# Mutating a nanobody against a Microbispora YokE-like PH domain

The target is a YokE-like PH domain-containing protein from Microbispora.

Target sequence: MPLPSTVRERCRPFLDPDEVLHYLFPAYTQGANFIFAVTDRTITILHCGAFNRDRPKGVYARLPRATRIGPVNTNLDPVFRCNGMGYRVDDQYVSTILAADAEIAGAPVLPPDPEWET

Starting nanobody, numbered sequentially along the chain: EVQLVESGGGLVQAGESLRLSCAASGSSGSPEMMGWYRQPPGKQREGVAAIMIFGGTDYAESVKGRFAISKANAKNTVYLQMNSLRPEDTAVYYCKVTIGFKDYWGQGTQVTVSS

Structure prediction before any mutation:
Amino acid sequence: MPLPSTVRERCRPFLDPDEVLHYLFPAYTQGANFIFAVTDRTITILHCGAFNRDRPKGVYARLPRATRIGPVNTNLDPVFRCNGMGYRVDDQYVSTILAADAEIAGAPVLPPDPEWET
Amino acid sequence: EVQLVESGGGLVQAGESLRLSCAASGSSGSPEMMGWYRQPPGKQREGVAAIMIFGGTDYAESVKGRFAISKANAKNTVYLQMNSLRPEDTAVYYCKVTIGFKDYWGQGTQVTVSS
């Protein structure tokens, strides 16, 4: 299921007013929840804390849009590394990550090599 | 493997305090997250308080200002100071520790607050 519009509205204050939000997906690492907001200009990673997956508390990182999110290692539960941190993501969002990466310079989504594999 | 030992639960009257502790053993490193959850009678388990390596502390709204989480890094032990207890704080309290992508849970300790 895509994230509800209420979650999108909670994320908007952390973005520039004229940014166009293209993709939104939750991710989890090390006991904490995050939301990745992929806009026309940035990948903004929002921190939600330990208990809520849908209520951002602040900006953890703001990355250039050209930053690759994937590849997603799907050998077990889906995981990816971004901005020096490994994240778990639900299966339903693997295609979202691939779509976001495919928009970078028109290339097919390519997995990065090996440090991601278990 | 990692084992969690919770202690400090019991029966108290409203307005009193309790201090819970949870010691993690069998781990070679510091947990990235340590926290407390609770399951009130007939309800789902809910988060109470957590310490996270890069997110600081997090509290449920219902306990802010009354509960305080802390940890002893050298002992891999997390504490929950529960002040101004209310009957609605009655629950089984569970310790949770996250190492990597794995979550570990304690056995639970009963906290009962009578009026």
């Amino acid at each position: 299921m895509p994230l509800p519009s209420t979650v999108r509205e909670r994320c908007r204050p952390f973005l520039d007013p004229d940014e166009v939000l293209h993709y939104l997906f939750p991710a989890y690492t090390q006991g904490a929840n995050f939301i990745f907001a992929v806009t026309d200009r940035t990948i903004t990673i929002l921190h939600c804390g330990a208990f809520n997956r849908d209520r951002p508390k602040g900006v953890y990182a703001r990355l250039p849009r050209a930053t690759r999110i994937g590849p997603v290692n799907t050998n077990l539960d889906p995981v990816f590394r971004c901005n020096g941190m490994g994240y778990r993501v639900d299966d339903q969002y693997v295609s979202t990550i691939l779509a976001a990466d495919a928009e970078i310079a028109g290339a097919p989504v390519l997995p990065p090599d090996p440090e991601w594999e278990t | 493997e990692v084992q969690l030992v919770e202690s400090g639960g019991g029966l108290v009257q409203a307005g009193e305090s309790l201090r819970l502790s949870c010691a993690a053993s069998g781990s070679s490193g510091s947990p990235e997250m340590m926290g407390w959850y609770r399951q009130p009678p007939g309800k789902q388990r809910e988060g109470v308080a957590a310490i996270m390596i890069f997110g600081g502390t997090d509290y449920a709204e219902s306990v802010k200002g009354r509960f305080a989480i802390s940890k002893a890094n050298a002992k891999n032990t997390v504490y929950l100071q529960m002040n101004s207890l209310r009957p609605e704080d009655t629950a089984v309290y569970y310790c949770k520790v996250t190492i990597g992508f794995k979550d570990y849970w304690g056995q639970g300790t009963q906290v009962t607050v009578s009026s």

All structures and binding effects here are computed, and only experiments could confirm them.

## Glu32 to Lys

Q: The binder's Glu32, in CDR1, rests against Gln30 in a target loop. What happens when Lys reverses its charge?

A: Predicted binding is stronger, and this mutant becomes the template. Lys32 has no lasting contact with the target, but in CDR3, Gly100 gains a backbone-to-backbone hydrogen bond with target Gln30 and Phe101 reaches target Tyr28. Binder Met52 loses target Ala32 and Ala50, and binder Asp103 loses its hydrogen bond to Tyr28. The benefit may come from the loops resettling more than from the charge.

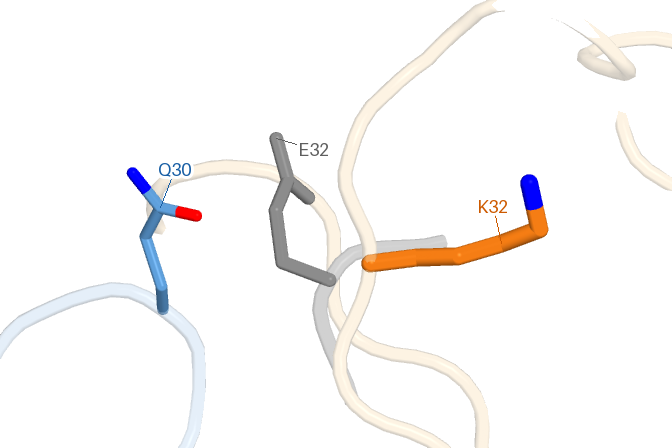
Glu32 to Lys beside target Gln30, with the old side chain gray, the new one orange and the target's residues blue. The close-ups each come from a single predicted structure, whose polar contacts are dashed; the description keeps to bonds found in a majority of the models.

## Asp58 to Gly and Tyr59 to Arg

Q: In CDR2, Asp58 hydrogen-bonds to the backbone of target Ala50 and Phe51, leans on Phe51 and forms a salt bridge with target Lys57. Binder Tyr59 only grazes Phe51. How do Gly58 and Arg59 fare?

A: Computed binding goes down sharply, and the template stays. The mutant cannot be placed reliably on the target. Losing the Asp58 carboxylate is a plausible cause, though Arg59 may contribute.

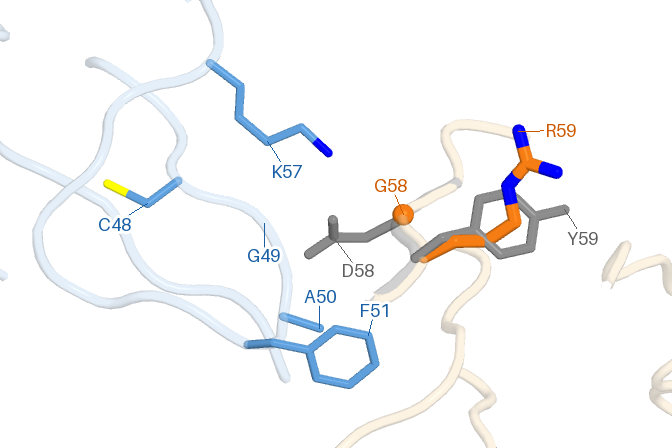
Asp58 to Gly and Tyr59 to Arg, laid onto the template's pose near target Ala50, Phe51 and Lys57.

## Phe101 to Tyr and Asp103 to Glu

Q: The binder's Phe101 lies across the target's strand residues Tyr28, Thr29, Val79, Gly86, Tyr87 and Arg88, while Asp103 brushes Tyr28. What do the conservative replacements Tyr101 and Glu103 do?

A: The pair is predicted to be very harmful and is dropped. Glu103 hydrogen-bonds to target Tyr28, but Tyr101 loses Tyr28 and Thr29 while keeping the rest. Perhaps the added hydroxyl fits poorly there, although the two effects cannot be separated.

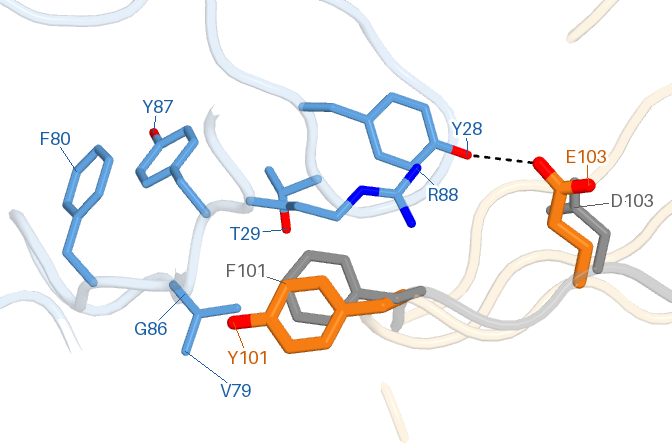
Phe101 to Tyr and Asp103 to Glu, with target Tyr28, Thr29, Val79, Tyr87 and Arg88.

## Pro31 to Val

Q: Pro31, in CDR1, makes only glancing contact with target Gln30. Does Val in its place matter?

A: Predicted affinity falls, so Pro31 stays. Val31 makes no steady contact, and binder Phe101 gains a backbone hydrogen bond to target Arg88. These contacts do not explain the loss.

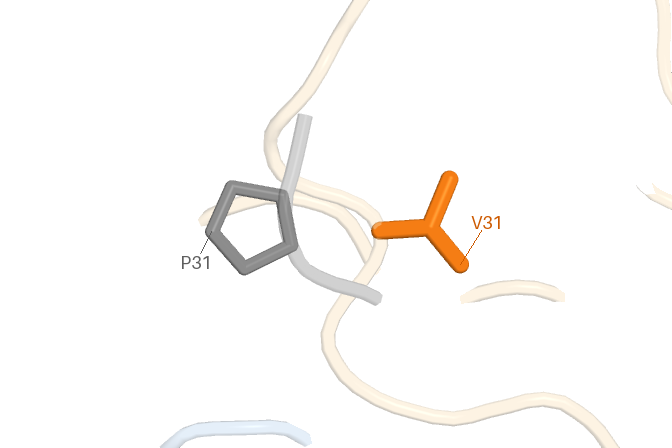
Pro31 to Val, with the old binder laid onto the new pose and no target residue close enough to draw.

## Phe101 to Asp and Asp103 to Gly

Q: The binder's Phe101 covers the target patch formed by Tyr28, Val79, Tyr87 and their neighbours, and Asp103 skims Tyr28. What follows from Asp101 with Gly103?

A: Predicted binding is much weaker, and the template is unchanged. Asp101 just brushes target Gln30 and Arg88, Gly103 makes no stable contact, and binder Phe54 loses target Ala32. A short, charged side chain probably cannot replace a ring on this largely nonpolar patch, even with an arginine nearby.

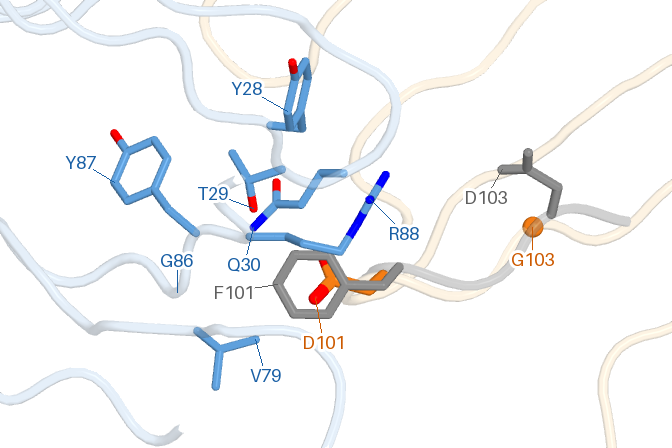
Phe101 to Asp and Asp103 to Gly, with target Tyr28, Gln30, Val79, Tyr87 and Arg88.

## Asp58 to Gly and Phe101 to Ile

Q: The binder's Asp58 holds the target's Ala50–Phe51 loop and Lys57, while Phe101 sits on the patch around target Tyr87. What if they become Gly and Ile?

A: Computed binding goes down steeply, and neither mutation is kept. No trustworthy pose emerges. Gly lacks the carboxylate and Ile lacks the flat ring, so either or both could be responsible.

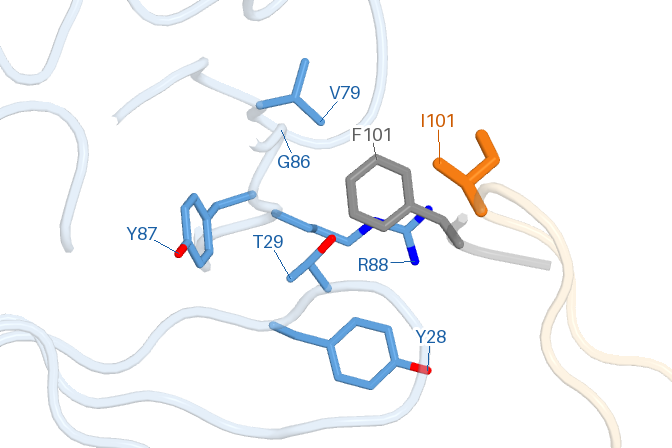
Phe101 to Ile, laid onto the template's pose near target Tyr28, Val79, Tyr87 and Arg88.

## Tyr59 to Phe and Gly100 to Leu

Q: The binder's Tyr59 lightly touches target Phe51, and Gly100 bonds backbone to backbone with target Gln30. What is the effect of Phe59 and Leu100?

A: The pair is predicted to be harmless but no real help, so the template stands. Phe59 still grazes Phe51. Leu100 keeps the bond to Gln30 and adds another through its own backbone. Position 100 seems to work through its main chain, which Leu supplies too.

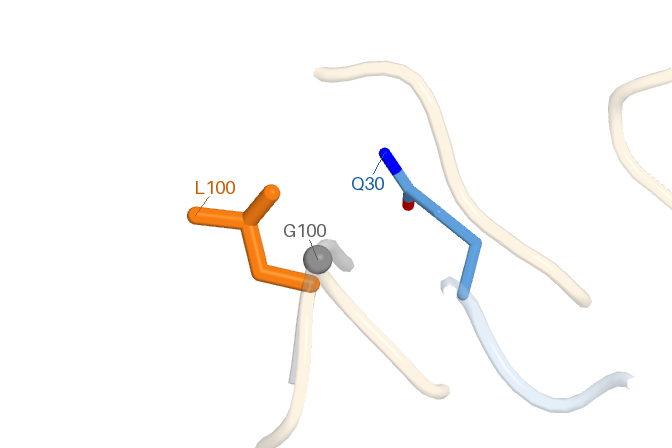
Gly100 to Leu beside target Gln30.

## Ala50 to Ile and Met52 to Gln

Q: In CDR2, the binder's Ala50 sits against target Phe51, and Met52 against target Gly49. How does the design respond to Ile50 and Gln52?

A: Predicted affinity falls a long way, and both are discarded. Ile50 touches target Ala50 and Phe51, while Gln52 only skims target Ala32, Gly49 and Ala50. Binder Phe54 gains target Met85, and binder Asp58 gains Gly49. A polar amide may suit this small-residue surface less than Met does, or Ile may crowd it.

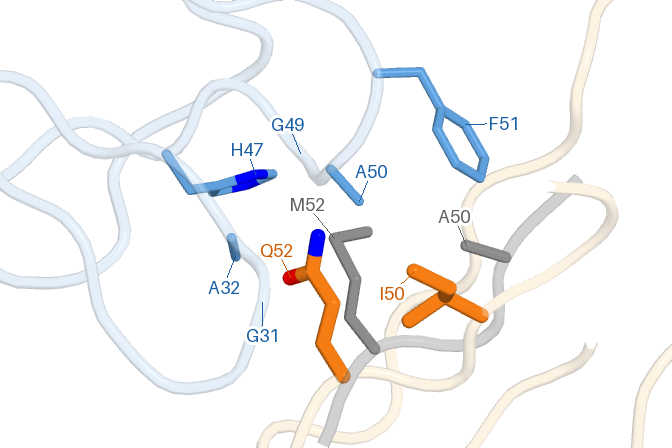
Ala50 to Ile and Met52 to Gln, with target Ala32, Gly49, Ala50 and Phe51.

## Ile53 to Thr and Gly55 to Ile

Q: Also in CDR2, Ile53 touches target Gln30, and Gly55 has no steady contact. What comes of Thr53 with Ile55?

A: Computed binding goes up, making this mutant the template. Thr53 lets go of Gln30, but Ile55 settles against target His47 and Tyr60. Binder Met52 regains target Ala32 and Ala50, and binder Lys32 meets Gln30. A hydrophobic side chain covering ring surfaces that Gly left bare is the likely gain, though Thr53 may share the credit.

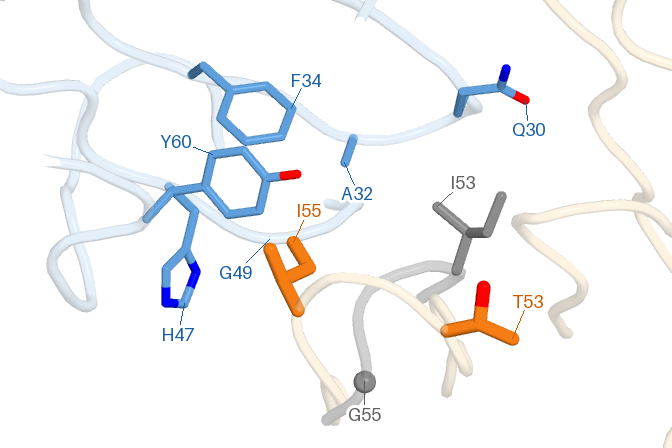
Ile53 to Thr and Gly55 to Ile, with target Gln30, Phe34, His47 and Tyr60.

## Thr98 to Glu

Q: Thr98, in CDR3, nestles against the target's loop residues Gln30 and Gly31. What does the longer, charged Glu do?

A: Here predicted binding is far weaker, so Thr98 remains. Glu98 hydrogen-bonds to the Gly31 backbone, and binder Met52 also reaches Gly31. However, binder Phe54 loses target Ala32 and Phe34, and Gly100 loses its backbone pairing with Gln30. In this template, the new bond appears to come at the expense of the surrounding fit.

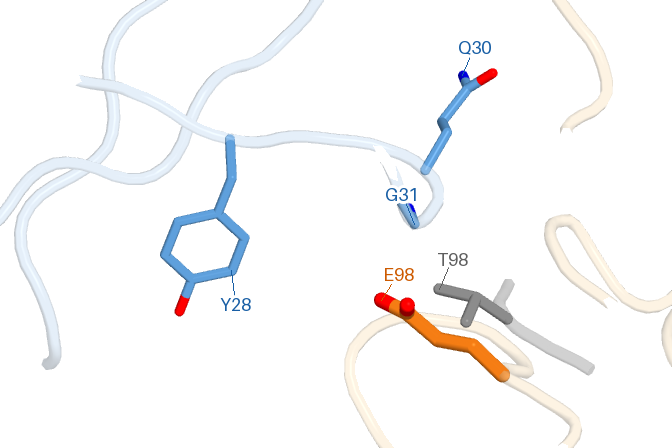
Thr98 to Glu, with target Tyr28, Gln30 and Gly31.

## Phe54 to His and Phe101 to Met

Q: The binder's Phe54 contacts target Gln30, Ala32, Phe34, Tyr60 and Met85, and Phe101 spans the patch from Tyr28 to Arg88. How do His54 and Met101 compare?

A: They are predicted to be harmful, and the template holds. His54 keeps only Tyr60 and Met85. Met101 keeps Gly86, Tyr87 and Arg88, with a backbone hydrogen bond to Arg88, but loses Tyr28, Thr29 and Val79. Binder Gly100 also loses its bonds to Gln30. Thinner coverage at 101 may be the cost, but His54 cannot be ruled out.

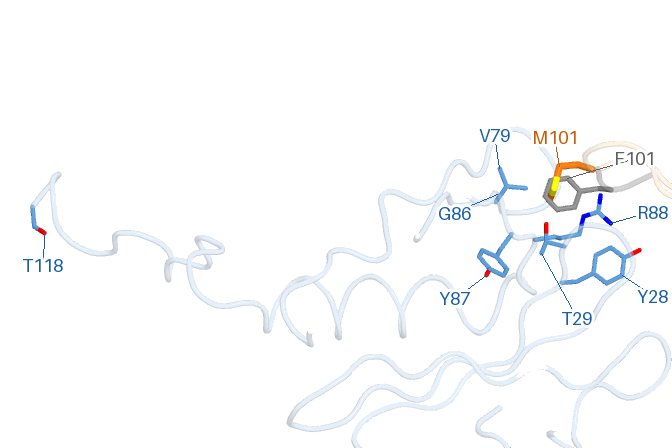
Phe101 to Met, with target Tyr28, Thr29, Val79, Tyr87 and Arg88.

## Asp58 to Val and Ile99 to Leu

Q: The binder's Asp58 bonds to the backbone of target Ala50, touches Phe51 and pairs with Lys57, while Ile99 in CDR3 brushes target Gln30. What happens with Val58 and Leu99?

A: Predicted affinity falls heavily, and the mutant is set aside. Val58 touches Phe51 and Lys57 but can form neither the side-chain hydrogen bond nor the salt bridge, and Leu99 has no lasting contact. As with the Gly58 mutants, the missing carboxylate is the likeliest cause.

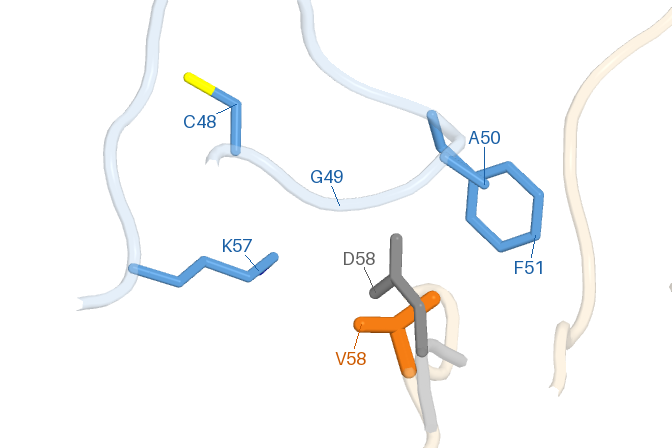
Asp58 to Val, with target Gly49, Ala50, Phe51 and Lys57.

## Lys32 to Asp and Phe54 to Val

Q: The binder's Lys32 rests on target Gln30, and Phe54 reaches target Gln30, Ala32, Phe34, Tyr60 and Met85. What is the result of Asp32 with Val54?

A: Predicted binding is stronger, and this is the new template. Asp32 and Val54 each touch only Gln30. Binder Ile55 gains target Ala32 and Gly49, and Met52 gains target Gly31, while Gly100 loses a hydrogen bond to Gln30 but keeps the backbone pairing. The smaller Val may let Ile55 seat more fully. Asp32 could also contribute, and its presence argues against a need for positive charge there.

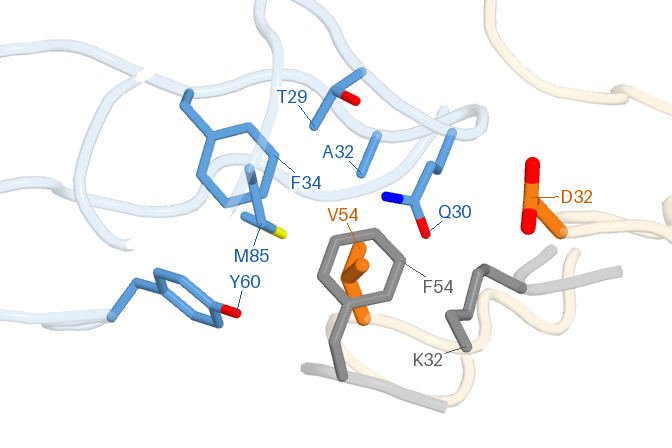
Lys32 to Asp and Phe54 to Val, with target Gln30, Ala32, Phe34, Tyr60 and Met85.

## Pro31 to Phe and Thr98 to Glu

Q: The binder's Pro31 now makes no steady contact, and Thr98 lies against target Gln30 and Gly31. What do Phe31 and Glu98 do in this template?

A: Computed binding hardly moves, so the template is retained. Phe31 finds no stable partner, while Glu98 lies against target Tyr28 and hydrogen-bonds to it. Binder Gly100 loses its pairing with Gln30, and Phe101 loses target Thr29 and Gly86. The Tyr28 bond, absent in the earlier Glu98 mutant, may offset these losses.

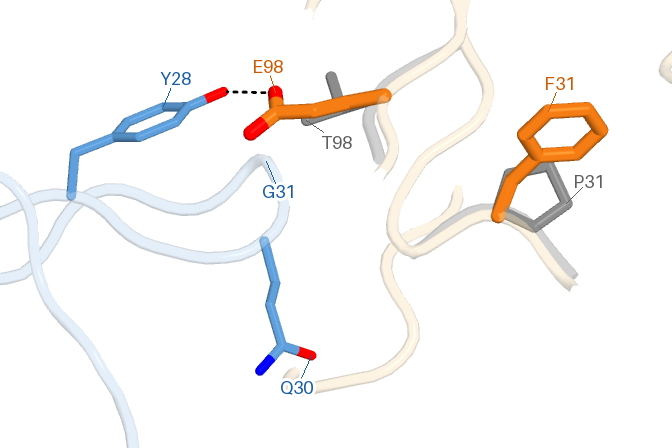
Pro31 to Phe and Thr98 to Glu, with target Tyr28, Gln30 and Gly31.

## Thr98 to Glu and Gly100 to Asn

Q: The binder's Thr98 touches target Gln30 and Gly31, and Gly100 pairs with the Gln30 backbone. What if Glu98 comes with Asn100?

A: Predicted affinity is about level, and neither is adopted. Glu98 again leans on target Tyr28 and bonds to it, while Asn100 makes no steady contact. Binder Asp58 loses target Phe51, and Phe101 loses target Val79 and Gly86. This looks like another even trade, suggesting that the effect of Glu98 depends on its surroundings.

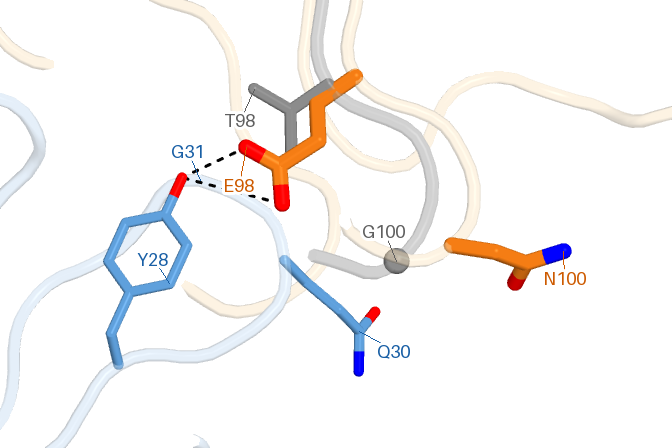
Thr98 to Glu and Gly100 to Asn, with target Tyr28, Gln30 and Gly31.

## Ile55 to Val

Q: The binder's Ile55 fits against target Ala32, Phe34, His47, Gly49 and Tyr60. What changes with Val, one carbon shorter?

A: The mutation is predicted to be harmless, with no clear gain, so Ile55 stays. Val55 keeps Phe34, His47 and Tyr60 but loses Ala32 and Gly49, and binder Phe101 loses target Tyr28. Covering the aromatic side chains seems to be what counts at 55.

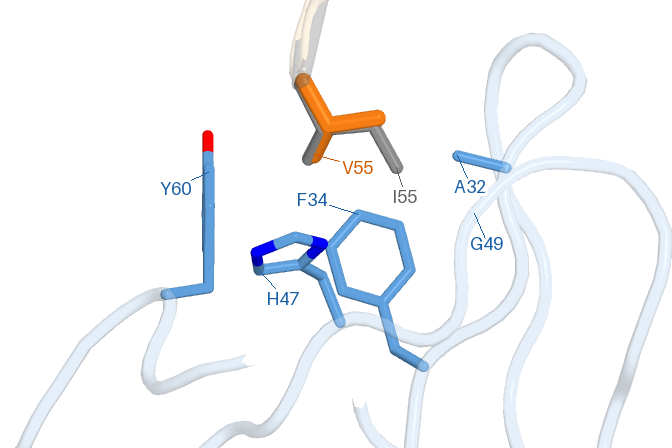
Ile55 to Val, with target Ala32, Phe34, His47, Gly49 and Tyr60.

## The resulting design

The best design is the template carrying Glu32 to Asp (by way of Lys), Ile53 to Thr, Phe54 to Val and Gly55 to Ile. Its predicted binding is far stronger than the starting nanobody's, and its interface is modelled with confidence.

Final sequence: EVQLVESGGGLVQAGESLRLSCAASGSSGSPDMMGWYRQPPGKQREGVAAIMTVIGTDYAESVKGRFAISKANAKNTVYLQMNSLRPEDTAVYYCKVTIGFKDYWGQGTQVTVSS

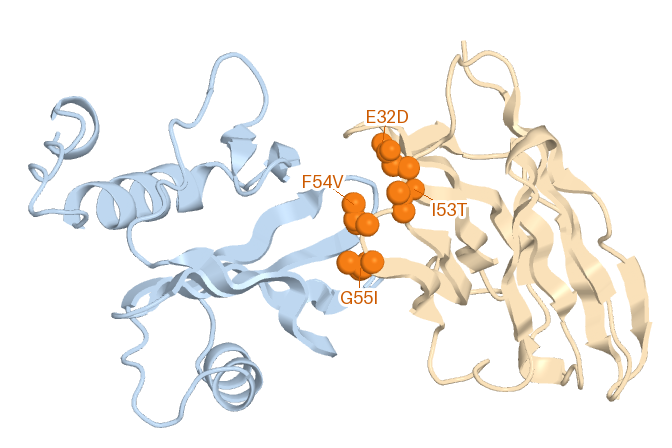
The whole final complex, with the target pale blue, the binder pale orange and side chains that differ from the start as orange spheres.

## What this target wants from a binder

The predictions favor Phe at binder position 101, over the target patch of Tyr28, Val79, Tyr87 and Arg88, and Asp at 58, facing the target's Ala50 backbone and Lys57. Every mutant replacing either has weaker predicted binding, though each also carries a second mutation.

In CDR2, they favor a branched hydrophobic residue, Ile or Val, at 55 against target Phe34, His47 and Tyr60, alongside Thr53 and the compact Val54. Binder Ala50 and Met52 suit the surface from target Gly49 to Phe51, which is also served by framework Tyr37. At the target's Gln30–Gly31 loop, binder Met33 and Thr98 supply close contact and position 100 supplies a backbone hydrogen bond, with no clear charge preference at binder position 32.

The predictions argue against removing the carboxylate at 58, replacing Phe101, combining Ile50 with Gln52, or putting Val at 31. Glu98 is at best neutral, a reminder that a new hydrogen bond need not help when the fit around it loosens.